Student: What are the starting sequences, and how does the antibody Fv sit on its target?

The target, a bacterial Pleckstrin homology domain-containing protein from an Actinomycetes bacterium: MAHVERFGTYVILSLSRTEKIFAFHGNIQVKFSELISVKPVKKVWTMKVLRGFRAPGTGLPFVVGLGTLRLRRGKNFMAVYGRKPGYVFTFSKGSFNQWIITPDNTPEEMAELFDGVFQPIVT

The starting Fv: VH: QVQLVQSGAEVKKPGASVKVSCKAFGYTSTYYYMHWVRQAPGQGLEWVGWINFRFDLTNYAQKFQGRVTMTRDTSISTAYMELSRLRSDDTAVYYCARFDIKSGSMQIWGQGTMVTVSS VL: DIQMTQSPSSVSASVGDRVTIACRASESKDIDLNWYQQRPGKAPQLLIYATSNLQSGVPSRFSGSGSGTDFTLTINSLQPEDFATYYCQQVTDFHMTFGGGTKLEIK

In silico complex, binder last:
Amino acid sequence: MAHVERFGTYVILSLSRTEKIFAFHGNIQVKFSELISVKPVKKVWTMKVLRGFRAPGTGLPFVVGLGTLRLRRGKNFMAVYGRKPGYVFTFSKGSFNQWIITPDNTPEEMAELFDGVFQPIVT
Amino acid sequence: QVQLVQSGAEVKKPGASVKVSCKAFGYTSTYYYMHWVRQAPGQGLEWVGWINFRFDLTNYAQKFQGRVTMTRDTSISTAYMELSRLRSDDTAVYYCARFDIKSGSMQIWGQGTMVTVSS
Amino acid sequence: DIQMTQSPSSVSASVGDRVTIACRASESKDIDLNWYQQRPGKAPQLLIYATSNLQSGVPSRFSGSGSGTDFTLTINSLQPEDFATYYCQQVTDFHMTFGGGTKLEIK
Repeated sequence: MAHVERFGTYVILSLSRTEKIFAFHGNIQVKFSELISVKPVKKVWTMKVLRGFRAPGTGLPFVVGLGTLRLRRGKNFMAVYGRKPGYVFTFSKGSFNQWIITPDNTPEEMAELFDGVFQPIVT
Repeated sequence: QVQLVQSGAEVKKPGASVKVSCKAFGYTSTYYYMHWVRQAPGQGLEWVGWINFRFDLTNYAQKFQGRVTMTRDTSISTAYMELSRLRSDDTAVYYCARFDIKSGSMQIWGQGTMVTVSS
Repeated sequence: DIQMTQSPSSVSASVGDRVTIACRASESKDIDLNWYQQRPGKAPQLLIYATSNLQSGVPSRFSGSGSGTDFTLTINSLQPEDFATYYCQQVTDFHMTFGGGTKLEIK
């Protein structure tokens, strides 16, 4: 399972070996200063959340989504499993505009790691 | 009020192994890195590696790859560093240090464990 | 790995003096740079993290600055307890490197 780590000023999306293969991508590292927000989302499998054209990767709707979503401007990375709630990370710059993930981190870990940029759930 | 208490001094012969323990006291999060840093007598600090307690992941300095193993026991809040095939130049004080993921620094240090390797 | 070159290796100074210690990285990456103090027979203690942030309980006479490859620790108005060895430390890509240390001695 993918998980998120914070190591000083770095934020890392860590992928398993299997995930790297099926996503056609390695781990992703960005600076914390480039992270605008972390937004919890109740439903990941929506057109508002998973926008764009899927590049080569693994995708079975409502089961698994691994890889790159290409947009008119830039791209998003997805690593989503099942119908469970997830998180949208939004960045000011870098190779991906957003990460859309259902990480192995607990909700408590996510809130603690990203306090100051962690948005409350909007109903 | 977090404290790190390390195991006692060790004297070893070349070719042997040593396992140093580091027990955390106080209220500690399970999501943290424990680092190991050594210091030979009269020398500077040298980073050995870290272990992540949450995901049981390790990362070692290249100098120690193949000779060091870091483990942990979350039930007793204890980290371990084992160094094998000891040489006389492994004689040092070995520190554990808790890494704070937000500041990116080693804020809490153990008292150190002297490991002496002599024939 | 990024190597950290620390200078000077030793410095003699008197109480009340101002001292500056330098640390230079071998590469121009985004570096998290920390400063530690080590008194004889003691474990190191954090002074400054992320280049310029004072750790809680550290006197304001300590300051850090720098960017790119060049970093400094400044101690204004030295006190008797400041005679110790100082280490810089970089944190990049899950790895760490210490500088060689600067021993601050009473003149």

Tutor: The structures and binding effects here are all computed predictions, not experimental measurements. H: and L: mark the antibody's heavy and light chains, target residues have no prefix, and each chain is numbered sequentially.

Target Phe7 is surrounded by H:Tyr33, H:Trp50, H:Phe99, L:Val91, L:Phe94 and L:Met96. H:Tyr31 and H:Ile101 rest against Leu113 in a helix, while H:Arg54 pairs with Glu109. Light-chain aspartates hydrogen-bond to Thr9, Tyr10 and Gln29.

Student: Comparing each step with the running best, what does H:Ile101Asp do?

Tutor: Besides covering Leu113, this CDR-H3 isoleucine shares a backbone hydrogen bond with Gly8. Predicted affinity falls, and no reliable pose emerges. A charged group probably suits the nonpolar leucine poorly.

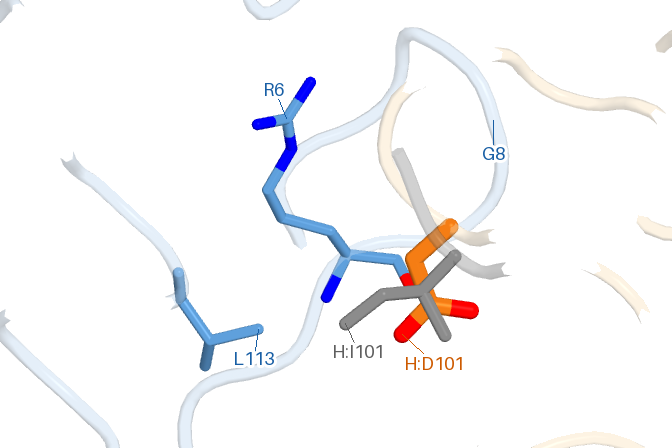
H:Ile101Asp near Arg6, Gly8 and Leu113, with the old side chain gray, the new one orange and target residues blue. Here and below, any dashes link polar atoms that lie close in one sampled model; some don't hold up in repeat predictions, and the text doesn't count them.

Student: What about H:Arg54His?

Tutor: In CDR-H2, the arginine forms a salt bridge with Glu109 and a hydrogen bond to the Asp104 backbone. Histidine lowers predicted affinity and leaves the pose uncertain. Shorter and mostly neutral, it likely cannot keep those links.

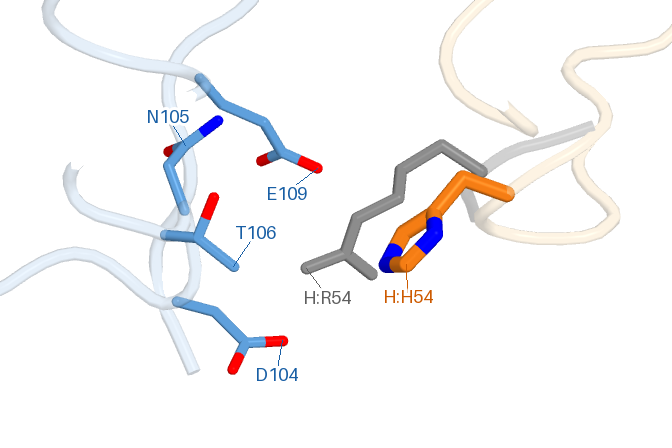
H:Arg54His laid onto the earlier pose, near Asp104 and Glu109.

Student: And H:Gly104Ile?

Tutor: This CDR-H3 glycine only grazes Gly8. Predicted affinity drops, with no dependable placement on the target. Isoleucine's branching close to the backbone may fit the loop badly.

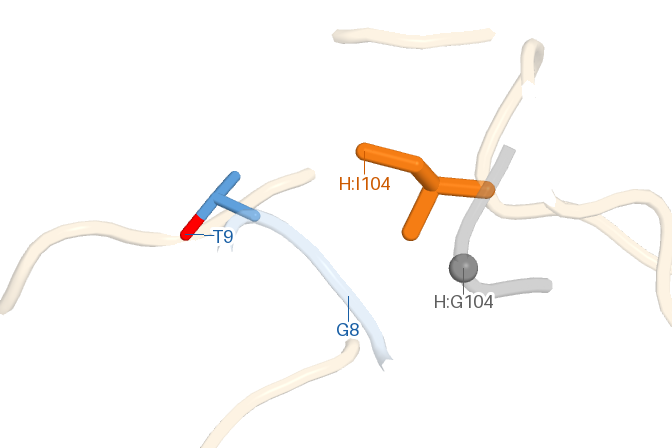
H:Gly104Ile beside Gly8 and Thr9.

Student: How does H:Tyr33Leu fare?

Tutor: The CDR-H1 tyrosine hydrogen-bonds to Glu5 and lies against Phe7. Here too predicted affinity falls. The pose is unresolved, but losing both hydroxyl and aromatic ring is a plausible cause.

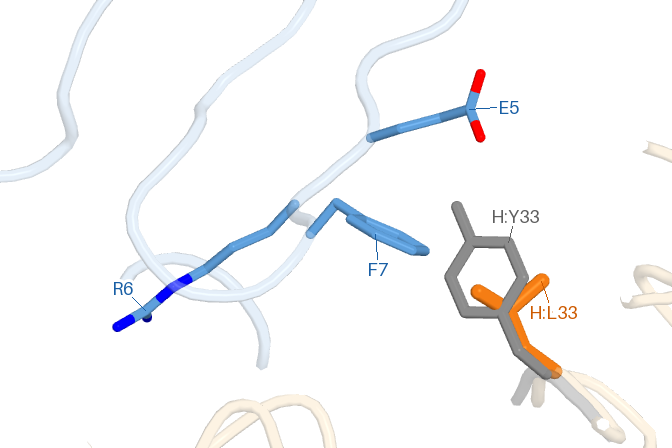
H:Tyr33Leu laid onto the earlier pose, near Glu5, Arg6 and Phe7.

Student: What happens with H:Asn52Thr?

Tutor: The CDR-H2 asparagine just brushes Glu5. Threonine brings predicted affinity down and yields no trustworthy pose. So faint a contact does not explain the loss.

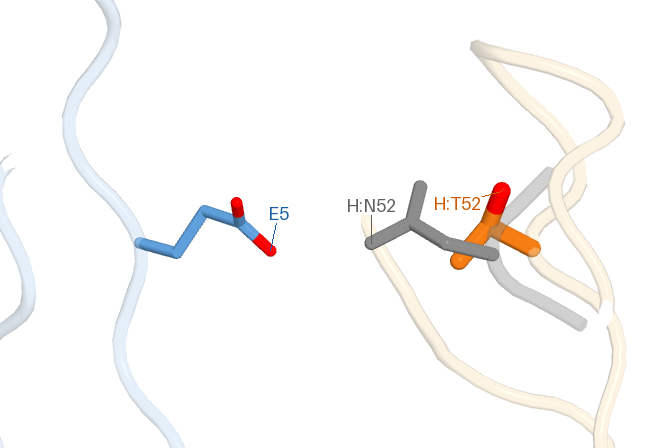
H:Asn52Thr near Glu5.

Student: And H:Leu57Arg?

Tutor: This CDR-H2 leucine has marginal contact with His3 and Glu5. Predicted affinity rises, making this the running best. Arginine forms a salt bridge with Glu5, probably the source of the gain, and H:Ile101 now also meets Arg6.

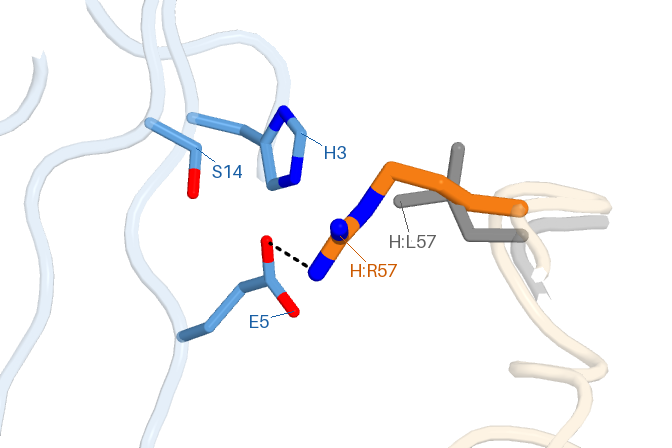
H:Leu57Arg with His3, Glu5 and Ser14.

Student: On that background, what does H:Arg54Asn do?

Tutor: It replaces the arginine holding Asp104 and Glu109, and predicted affinity falls. Asparagine scarcely reaches Glu109, and among other changes H:Ile101 loses its bond to Gly8. As with histidine, length and positive charge seem to be missing.

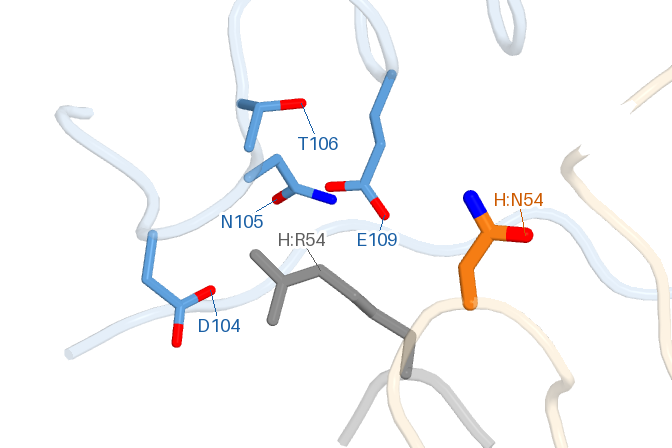
H:Arg54Asn near Asp104, Thr106 and Glu109.

Student: What about H:Phe99Gln?

Tutor: This CDR-H3 phenylalanine presses against Phe7. Predicted affinity goes up, and the mutation is kept. Glutamine still contacts Phe7, H:Ile101's bond to Gly8 is lost, and H:Lys102 no longer holds its charge close to Arg6. Reduced repulsion may help, though the contacts give no clear explanation.

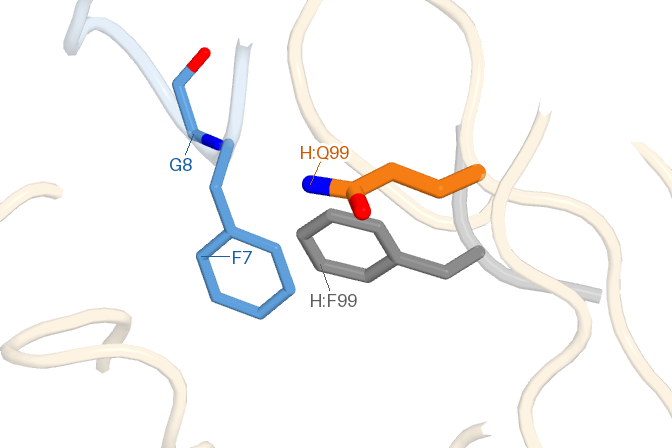
H:Phe99Gln beside Phe7 and Gly8.

Student: How does H:Thr30Tyr compare?

Tutor: The CDR-H1 threonine skims Glu109 and Glu112. Predicted affinity is about level, so threonine stays. Tyrosine leans on Glu109 and L:Asp93 gains a hydrogen bond to Gln29, apparently with little net benefit.

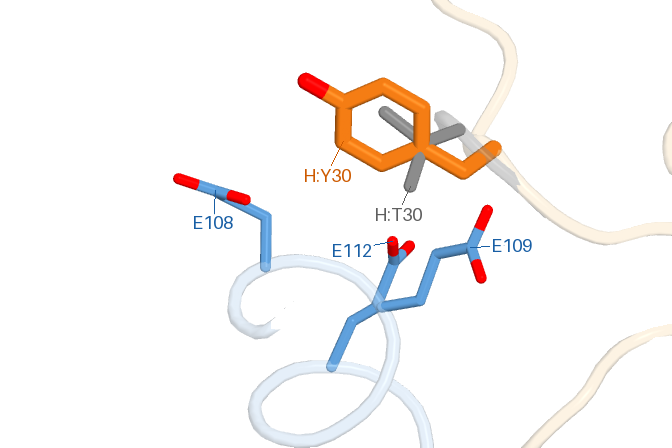
H:Thr30Tyr with Glu108, Glu109 and Glu112.

Student: And H:Gly104Tyr?

Tutor: The glycine still hardly meets Gly8. Predicted affinity holds roughly steady, and the mutation is not kept. Tyrosine contacts Phe7 and Gly8 and hydrogen-bonds to Thr9, while H:Ile101 regains its Gly8 bond. Costs may cancel these gains: L:Asp32 loses a bond to Thr9, H:Ile101 leaves Leu113, and H:Lys102's charge nears Arg6 again.

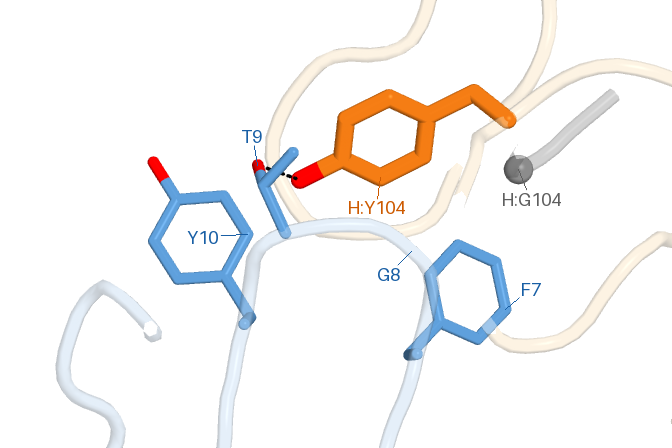
H:Gly104Tyr near Phe7, Gly8 and Thr9, with the old binder laid onto the new pose.

Student: What does H:Ser29Asn do?

Tutor: This CDR-H1 serine hydrogen-bonds to Glu112. There is little change in predicted affinity, so serine remains. Asparagine keeps the bond and adds some packing, suggesting that either small polar residue serves.

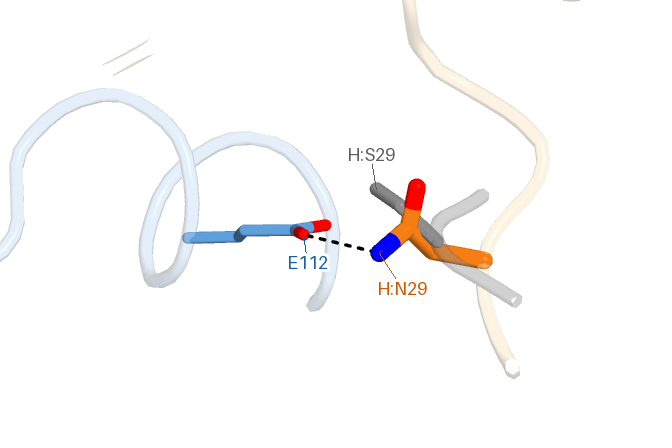
H:Ser29Asn beside Glu112.

Student: What about L:Phe94Lys?

Tutor: In CDR-L3, the phenylalanine covers Phe7 and Ile12. Predicted affinity falls. Lysine keeps both contacts and adds a salt bridge to Glu5 and a hydrogen bond to Ser14, while Glu109 switches partners from H:Arg54 to H:Arg57. That rearrangement, or placing a charge against nonpolar residues, may outweigh the new bonds.

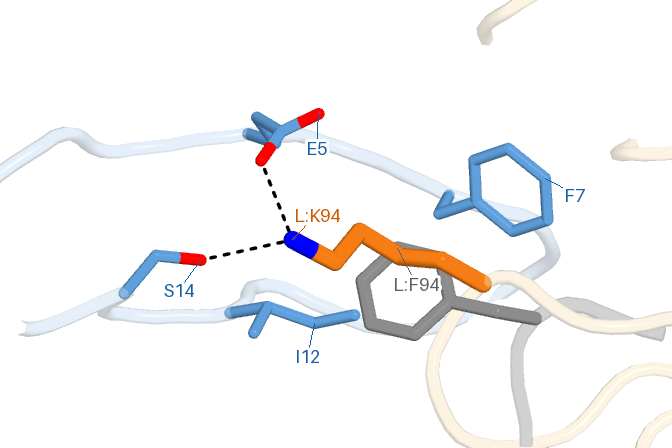
L:Phe94Lys with Glu5, Phe7, Ile12 and Ser14.

Student: And L:His95Asn?

Tutor: This CDR-L3 histidine sits at the edge of Phe7. Predicted affinity hardly moves, and the running best stands. Asparagine makes no lasting target contact, so the position seems peripheral, although L:Asp93 gains a bond to Gln29.

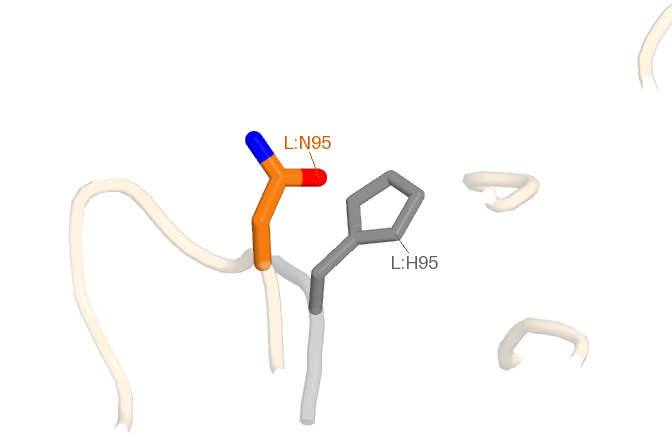
L:His95Asn, with no target residue near enough to draw.

Student: How does H:Gly104His fare?

Tutor: Again the starting point is glycine's glancing contact with Gly8. Predicted affinity rises, and the mutation joins the running best. Histidine nestles against Phe7 and Tyr10 and hydrogen-bonds to Thr9. As with tyrosine, H:Ile101 regains its Gly8 bond and L:Asp32 loses one to Thr9. The smaller ring may supply the bond isoleucine cannot, while fitting more easily than tyrosine.

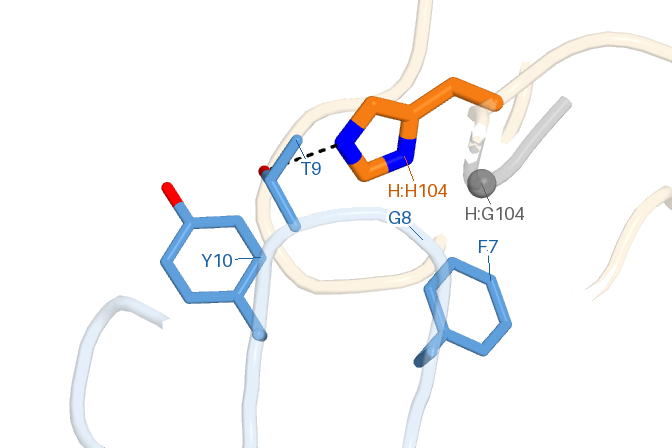
H:Gly104His with Phe7, Gly8, Thr9 and Tyr10.

Student: What happens with H:Phe55Tyr?

Tutor: This CDR-H2 phenylalanine rests on His3. Predicted affinity falls sharply. The pose shifts, tyrosine lies against Glu109 instead, and packing is lost between H:Arg54 and Glu109 and between H:Tyr31 and Leu113. Perhaps the original site cannot accommodate the added hydroxyl.

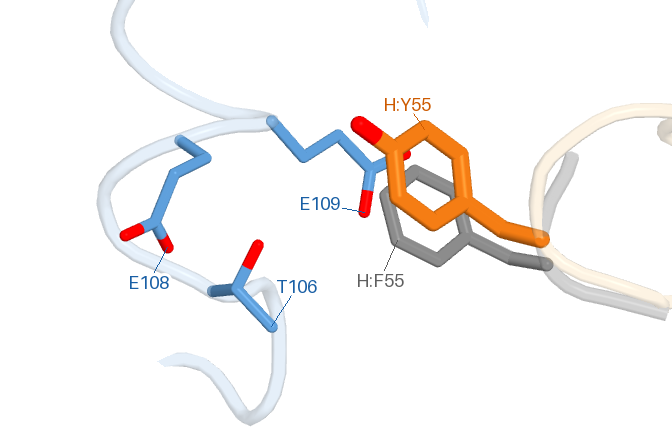
H:Phe55Tyr near Thr106, Glu108 and Glu109, with the old binder laid onto the new pose.

Student: Which design ranks highest overall?

Tutor: H:Leu57Arg + H:Phe99Gln + H:Gly104His. Its predicted affinity is far above that of the start, and its interface is modelled with moderate confidence.

Its sequence: VH: QVQLVQSGAEVKKPGASVKVSCKAFGYTSTYYYMHWVRQAPGQGLEWVGWINFRFDRTNYAQKFQGRVTMTRDTSISTAYMELSRLRSDDTAVYYCARQDIKSHSMQIWGQGTMVTVSS VL: DIQMTQSPSSVSASVGDRVTIACRASESKDIDLNWYQQRPGKAPQLLIYATSNLQSGVPSRFSGSGSGTDFTLTINSLQPEDFATYYCQQVTDFHMTFGGGTKLEIK

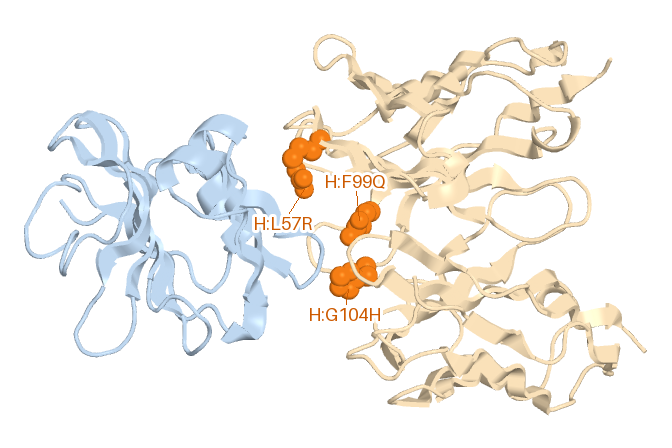
The whole final complex, with the target pale blue, the binder pale orange and side chains that differ from the start as orange spheres.

Student: So what does this target want from a binder?

Tutor: The predictions favor enclosing Phe7 with the aromatic rings of H:Tyr33, H:Trp50 and L:Phe94, although glutamine outranks phenylalanine at H:99. They favor long, positive side chains facing the glutamates, with H:Arg54 at Glu109 and H:Arg57 at Glu5. Along the loop at Gly8 and Thr9, they prefer nonpolar H:Ile101 and a compact, hydrogen-bonding ring at H:104.

They disfavor shortening H:Arg54, placing aspartate at H:101, lysine at L:94, isoleucine at H:104 or threonine at H:52, and especially adding a hydroxyl to H:Phe55. The mutations at H:29, H:30 and L:95 make little difference, and extra contacts alone do not ensure higher predicted affinity.